# Shaping a minibinder against the thioesterase YbgC

The target was YbgC, an acyl-CoA thioester hydrolase from an unclassified Candidatus Izimaplasma. Its site for the 68-residue minibinder combined strands and loops, with a hydrophobic patch bordered by basic side chains and exposed backbone.

Target sequence: MIHKKKLELRYSDSDQMGVVYHANYFSFFEQGRTEMLKAFGIDYYEIENRGFIFPVRDVNCTYLKSVRLGEEIYVVTSIVKITKVRIDFSHELVTSNNELKAKGNTSIISVRKNDFSIAKMDIYLPEVYALKDKIK

Starting binder: GIVRLYNAADPSIYVDVLEKDGEKPETDDPDDQRMRVFKYTKDGKDYAAVAILQDDGIWTQSFIREIQ

Structure prediction before any mutation:
Amino acid sequence: MIHKKKLELRYSDSDQMGVVYHANYFSFFEQGRTEMLKAFGIDYYEIENRGFIFPVRDVNCTYLKSVRLGEEIYVVTSIVKITKVRIDFSHELVTSNNELKAKGNTSIISVRKNDFSIAKMDIYLPEVYALKDKIK
Amino acid sequence: GIVRLYNAADPSIYVDVLEKDGEKPETDDPDDQRMRVFKYTKDGKDYAAVAILQDDGIWTQSFIREIQ
């Protein structure tokens, strides 16, 4: 499934030339997947209150075109795969005209907050694991 | 044995951990089986690290958190 979020770019997101720092793109990806999960009824903070968190296993980004202040930019997020312990996301940064600025992938894993032991979602977070049936 | 975990952003930075301290995911997915969560002590503090075995046989870590 796909989710599209409009990003609110701030002056502090950019250098003196108005070009958005590449380091901020991972934060944009994170905002995208947080809002996507919320749109599917998965509240990241509620899960943390139940004792589970999702550290990033790996992330990548390909920088295709600069993003500048004043551009209307969106993060488009897709869930690509869910295993019993991992969620794989795909991300795109696009303009309102669907011009692709960047793309990337993120894998997050489910662990217990207190000791970072691996937590199988089919057992402890079945509502998250059930999302695998919506990817088809 | 000893496993060296390299920082994904800076390969000059690493930590040596005990292989037995790396938790394996108990799943059948091949890409899940390439990862471990290591717990280790450094400079009197306890850490957890999410590590992945790269195609070249090198372990890298991208998430490191101090734990209590």
């Amino acid at each position: 499934m796909i989710h599209k979020k409009k990003l609110e770019l701030r002056y502090s997101d950019s250098d003196q030339m108005g070009v958005v720092y590449h380091a901020n793109y991972f934060s944009f990806f994170e905002q995208g997947r947080t809002e996507m999960l919320k749109a599917f009824g998965i509240d990241y903070y509620e899960i943390e209150n139940r004792g589970f968190i999702f550290p990033v296993r790996d992330v990548n980004c390909t920088y295709l075109k600069s993003v500048r202040l004043g551009e209307e930019i969106y993060v488009v997020t897709s869930i690509v795969k869910i295993t019993k312990v991992r969620i794989d996301f795909s991300h795109e940064l696009v303009t309102s005209n669907n011009e692709l600025k960047a793309k990337g992938n993120t894998s997050i894993i489910s662990v217990r907050k207190n000791d970072f032991s691996i937590a199988k979602m089919d057992i402890y977070l079945p509502e998250v694991y059930a999302l695998k049936d919506k990817i088809k | 044995g000893i496993v060296r975990l390299y920082n994904a952003a800076d390969p000059s930075i690493y930590v040596d951990v005990l292989e037995k301290d790396g938790e394996k995911p108990e799943t059948d997915d091949p890409d899940d089986q390439r990862m471990r969560v290591f717990k280790y002590t450094k400079d009197g503090k306890d850490y957890a690290a999410v590590a992945i075995l790269q195609d070249d046989g090198i372990w890298t870590q991208s998430f490191i958190r101090e734990i209590q």

All structures here were predicted, and each effect reflects a computed assessment of the interface, not a measurement.

In the starting model, binder strands 3 and 4 covered target Pro55, Val85, Ile109, Phe116 and Ile118. Aspartates in and just before the binder's first helix faced target Arg57, Lys81 and Arg86. Each candidate was made from the working design, the best so far, and compared with it.

## The binder's sheet and its rim

With asparagine in place of Lys39 on strand 3, the predicted effect was negative. Lysine had hydrogen-bonded to the backbone of target Asp115, whereas asparagine only grazed that residue, probably because it was too short.

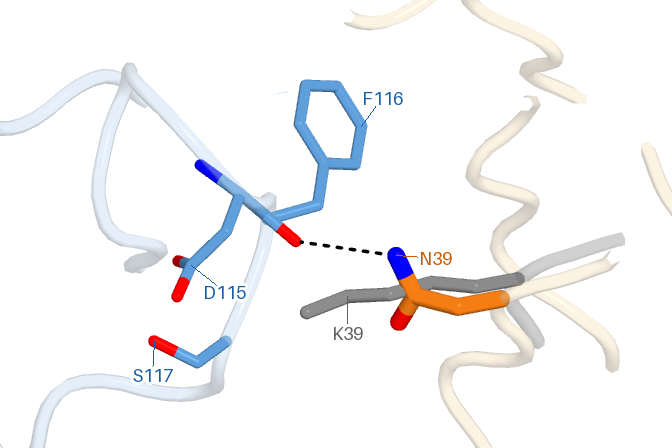
Asparagine (orange) in place of binder Lys39 (gray), with target Asp115, Phe116 and Ser117 in blue. Throughout, dashed lines are the polar contacts of just the one model drawn; the text goes by what most predictions agree on, which may be fewer bonds.

Serine in place of Ala48 on strand 4 weakened the modelled interaction. Alanine had rested against target Phe116; serine instead hydrogen-bonded to the Asp115 backbone, and binder Lys39 lost its own bond there. The hydroxyl apparently exchanged one hydrogen bond for another while costing a nonpolar contact.

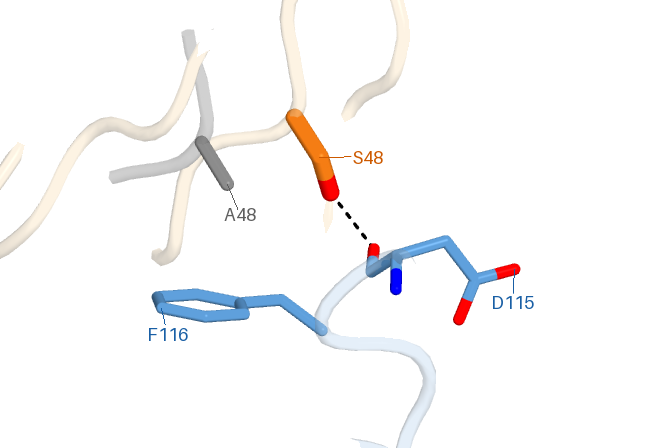
Serine in place of binder Ala48, near target Asp115 and Phe116.

The next candidate put asparagine in place of Asp31, phenylalanine in place of Met35 and isoleucine in place of Val37, and the modelled interface deteriorated. Both strand positions kept their partners, with Ile37 also reaching target Ile109. In the helix, Asn31 still hydrogen-bonded to target Arg57 but could not form the salt bridges to Arg57 and Arg86. Either lost charge or added bulk could have been responsible.

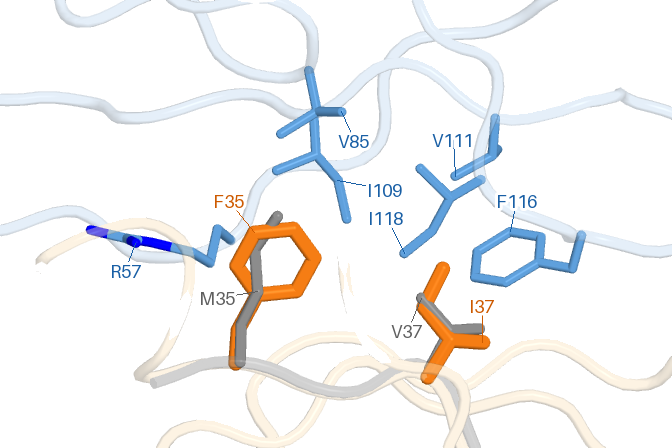
Phenylalanine and isoleucine in place of binder Met35 and Val37, with target Arg57, Val85, Ile109, Phe116 and Ile118.

## The acidic helix and surrounding loops

Aspartate in place of Glu23, phenylalanine in place of Asp29 and methionine in place of Phe63 had a strongly negative predicted effect. The binder could not be placed reliably, leaving its new contacts unknown. Previously, Glu23 had bonded to the backbone of target Ile118, Asp29 had paired with target Lys81 and Arg86, and Phe63 had lain against target Pro55 and Phe116.

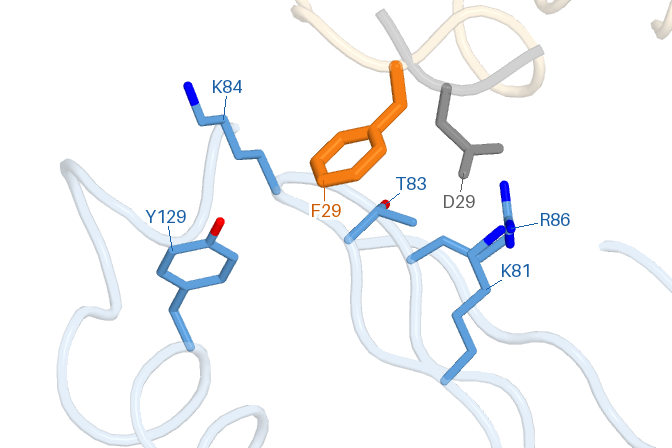
Phenylalanine in place of binder Asp29, with target Lys81, Thr83 and Arg86.

With glutamine in place of Asp32, the candidate was expected to be a much weaker binder. This helix aspartate had hydrogen-bonded to target Thr83, touched Val85 and formed a salt bridge with Arg86. No dependable arrangement emerged for the longer, neutral glutamine, suggesting that charge, short reach or both mattered.

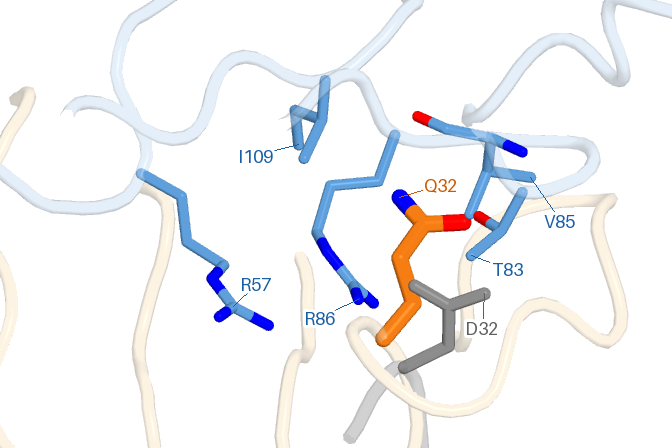
Glutamine in place of binder Asp32, overlaid on the earlier design's pose, with target Thr83, Val85 and Arg86.

Lysine in place of Glu26, serine in place of Arg65 and alanine in place of Ile67 made the modelled interaction far weaker. Among these loop residues, Glu26 had bonded through its backbone to target Lys120, Arg65 had leaned on target Phe116, and Ile67 had skimmed the same ring. Repulsion from Lys120 or reduced cover for Phe116 might have contributed, but the complex was too uncertain to tell.

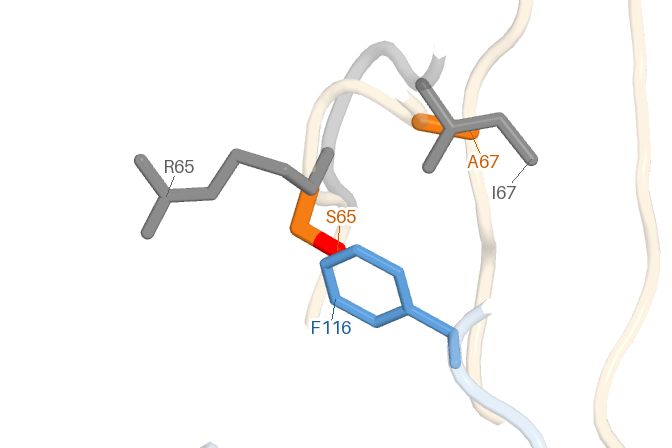
Serine and alanine in place of binder Arg65 and Ile67, overlaid on the earlier design's pose beside target Phe116.

When phenylalanine stood in place of Asp32, the modelled interface deteriorated sharply. The ring found target Val85, Ile109 and Ile118, but the polar links to Thr83 and Arg86 vanished, and binder Glu23 lost its hold on target Ser117 and Ile118. Extra hydrophobic contact seemed no replacement for the carboxylate.

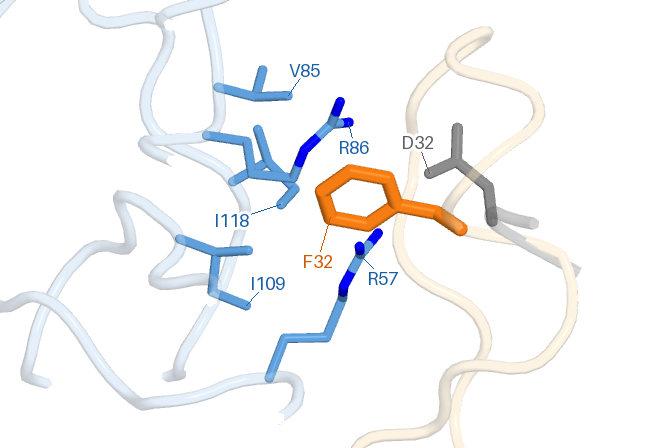
Phenylalanine in place of binder Asp32, with the old binder overlaid on the new pose, near target Val85, Arg86, Ile109 and Ile118.

For leucine in place of Glu23, the predicted effect was strongly negative. Glutamate had lain along target Ser117 and Ile118, hydrogen-bonding to the latter's backbone. Leucine's side chain cannot make that bond, which may explain why it kept no stable contact. Binder Thr27 and Val37 also lost touch with target Val85 and Phe116, respectively.

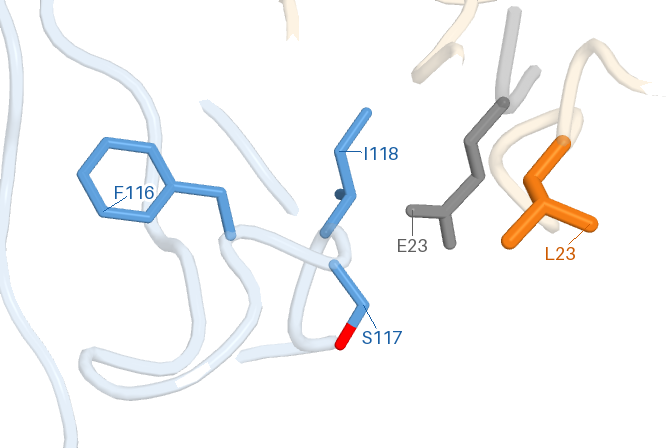
Leucine in place of binder Glu23, beside target Phe116, Ser117 and Ile118.

## The hydrophobic centre and its borders

Isoleucine in place of Val50 on strand 4 strengthened the modelled interaction, and this candidate became the working design. Both side chains met target Pro55, Arg57 and Ile109, so the extra carbon presumably filled the same space more snugly. Elsewhere, binder Ile67 gained contact with target Asp115, while binder Ser62 lost its hydrogen bond to the Arg57 backbone.

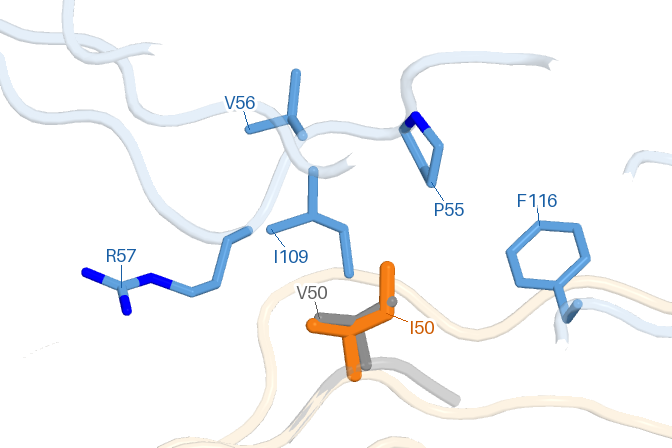
Isoleucine in place of binder Val50, among target Pro55, Arg57 and Ile109.

Glutamine in place of Glu23, aspartate in place of Thr27 and valine in place of Ala49 gave a candidate expected to be a weaker binder. Gln23 preserved glutamate's contacts, and position 49 had no lasting target partner either way. Position 27 traded contact with target Val85 for a hydrogen bond to the Lys84 backbone, and neighbouring binder Glu26 lost its bond to target Lys120. That loop change was a plausible cause, though not an isolated one.

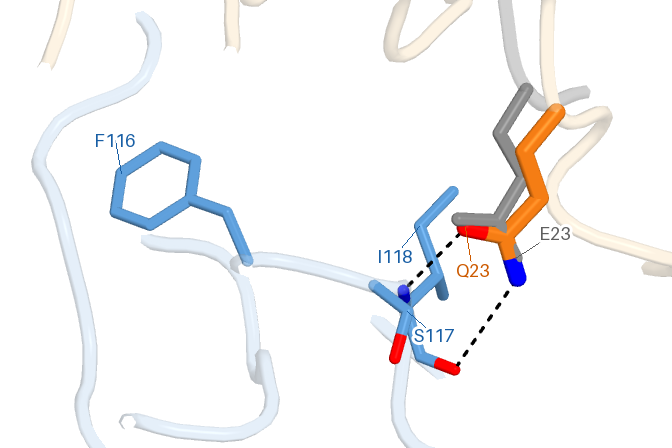
Glutamine in place of binder Glu23, beside target Phe116, Ser117 and Ile118.

With tyrosine in place of Asp29, leucine in place of Ala48 and lysine in place of Ser62, the modelled interface deteriorated greatly. No trustworthy placement was found. Tyrosine removed the charge that had paired with target Lys81 and Arg86, leucine may have crowded Phe116, and lysine may have been repelled by Arg57.

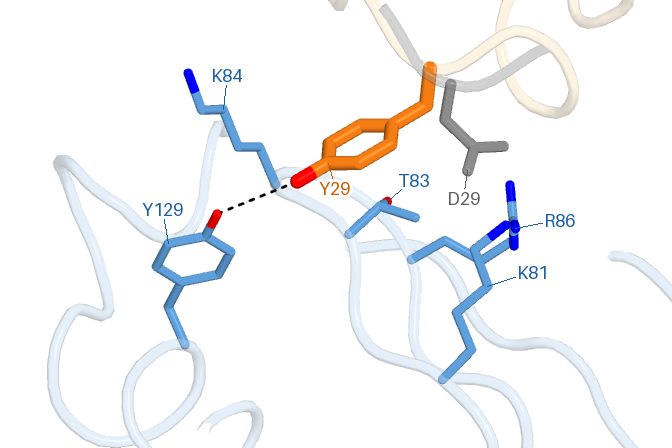
Tyrosine in place of binder Asp29, with target Lys81, Thr83 and Arg86.

Proline in place of Asp31, methionine in place of Ala48 and valine in place of Ile67 left the modelled interaction much weaker, with the binder's position unresolved. Proline could not keep aspartate's salt bridges to target Arg57 and Arg86 and might have distorted the helix. The other substitutions both altered side chains touching target Phe116, so the cause remained open.

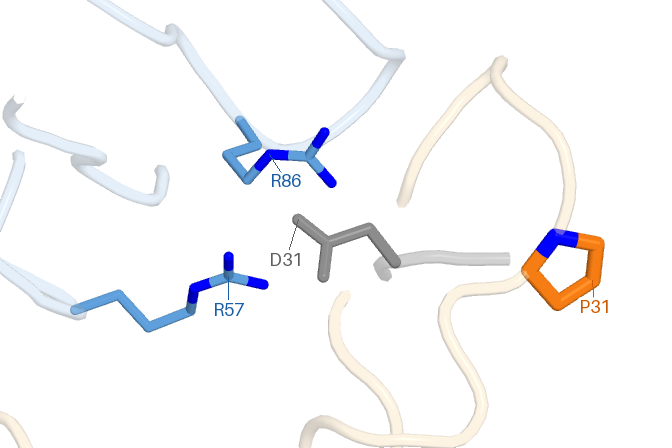
Proline in place of binder Asp31, overlaid on the earlier design's pose, with target Arg57 and Arg86.

## Loops along the target's exposed backbone

Threonine in place of Glu23 had a large negative predicted effect. The contacts with target Ser117 and Ile118 disappeared, and binder Ile50 no longer met target Arg57. Threonine is polar but probably too short to reach the Ile118 backbone, implying that this position needed length as well as hydrogen bonding.

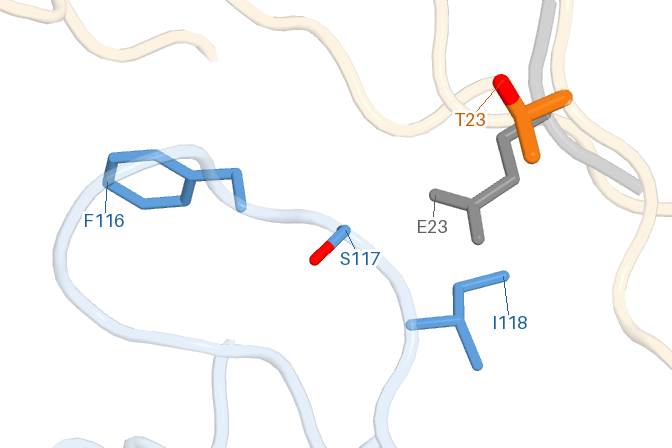
Threonine in place of binder Glu23, beside target Phe116, Ser117 and Ile118.

With glutamine in place of Glu23, asparagine in place of Ser62 and tyrosine in place of Arg65, the modelled interface improved, and all three joined Ile50 in the working design. Gln23 kept the bond to the target Ile118 backbone. Where serine had only brushed target Arg57, Asn62 hydrogen-bonded to its backbone and touched Asp58. Tyr65 retained arginine's contact with target Phe116, added Pro55 and bonded to the Val56 backbone, while binder Phe63 picked up target Val59. The new backbone bonds offered a likely explanation, although no single substitution could be credited.

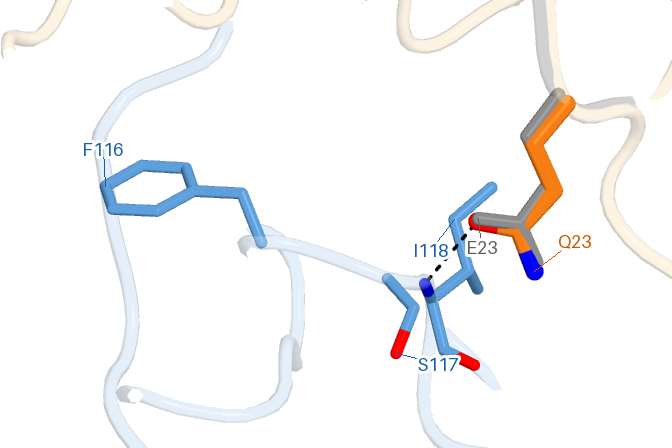
Glutamine in place of binder Glu23, with target Phe116, Ser117 and Ile118.

Aspartate in place of Thr27, on its own, made the modelled interaction far weaker. The side chain left target Val85 for Lys84 without forming a salt bridge, and binder Asp31 lost its backbone hydrogen bond to target Arg57. Threonine's methyl group probably suited the nonpolar valine better than a carboxylate did.

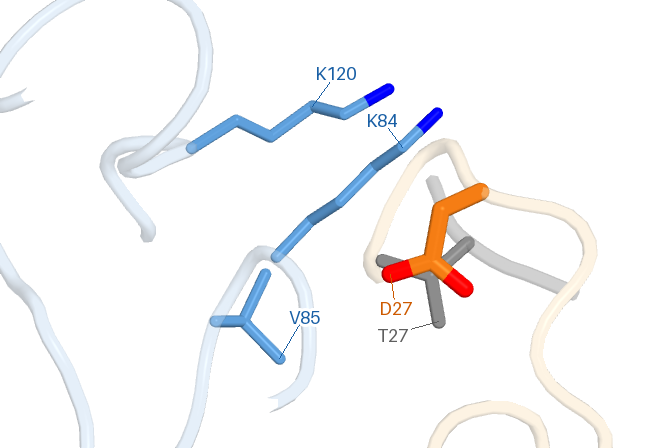
Aspartate in place of binder Thr27, near target Lys84, Val85 and Lys120.

Combining aspartate in place of both Glu26 and Thr27 with glutamate in place of Thr41 had a roughly neutral predicted effect, and the working design stayed as it was. Glu26 had by then hardly reached target Lys120, whereas Asp26 made a salt bridge and a backbone hydrogen bond with it. Asp27 again gave up target Val85 but bonded to the Lys84 backbone, and position 41 made no consistent contact. The new polar links may have offset the cost of losing threonine.

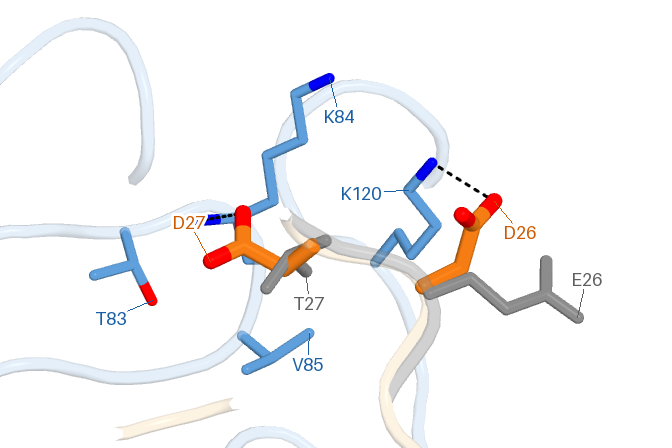
Aspartates in place of binder Glu26 and Thr27, with target Lys84, Val85 and Lys120.

## Strand 4 against the central patch

With serine in place of Ile50, the candidate was expected to be a much weaker binder. Serine kept contact with target Arg57 but lost Pro55 and Ile109. A small polar group presumably left this hydrophobic space underfilled, consistent with isoleucine's advantage over valine.

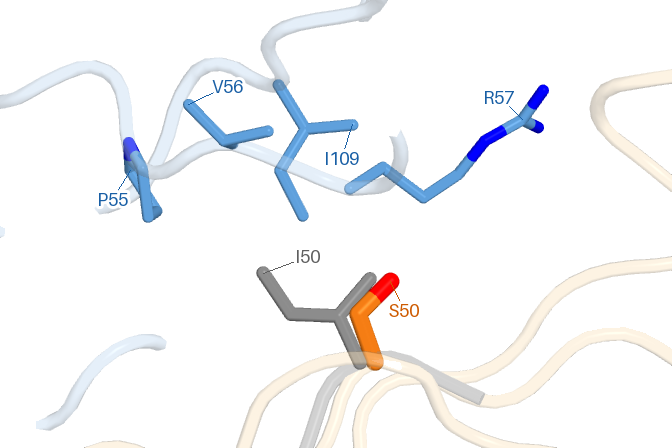
Serine in place of binder Ile50, among target Pro55, Arg57 and Ile109.

## The whole interface

The best design overall carried glutamine in place of Glu23, isoleucine in place of Val50, asparagine in place of Ser62 and tyrosine in place of Arg65. Its interface was confidently modelled, and it was expected to be a far stronger binder than the starting design.

Final binder: GIVRLYNAADPSIYVDVLEKDGQKPETDDPDDQRMRVFKYTKDGKDYAAIAILQDDGIWTQNFIYEIQ

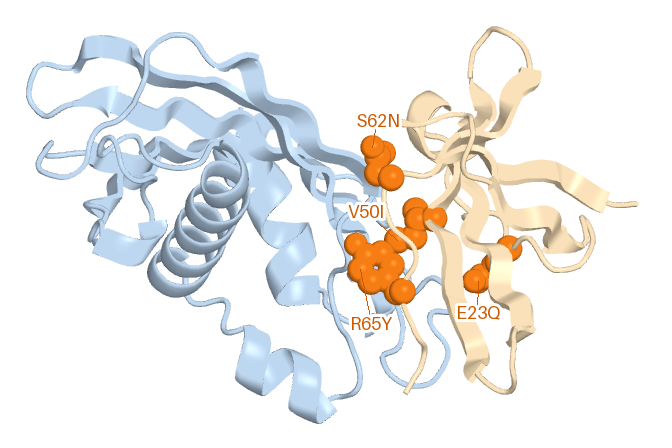
The final complex, with the target pale blue, the binder pale orange and side chains that differ from the start as orange spheres.

The predictions favored a well-filled hydrophobic centre, with isoleucine at binder position 50 against target Pro55 and Ile109, and alanine at 48 beside Phe116. Facing the target's basic edge at Lys81 and Arg86, they favored aspartates, most clearly at 32; support for 29 and 31 came only from combined substitutions.

Around the rim, they favored side chains able to hydrogen-bond to target backbone: glutamate or glutamine at 23, lysine at 39 and, tested together, asparagine at 62 and tyrosine at 65. They argued against a short or nonpolar residue at 23, serine at 48 or 50, removing the carboxylate at 32, and replacing Thr27 with aspartate without compensating contacts nearby.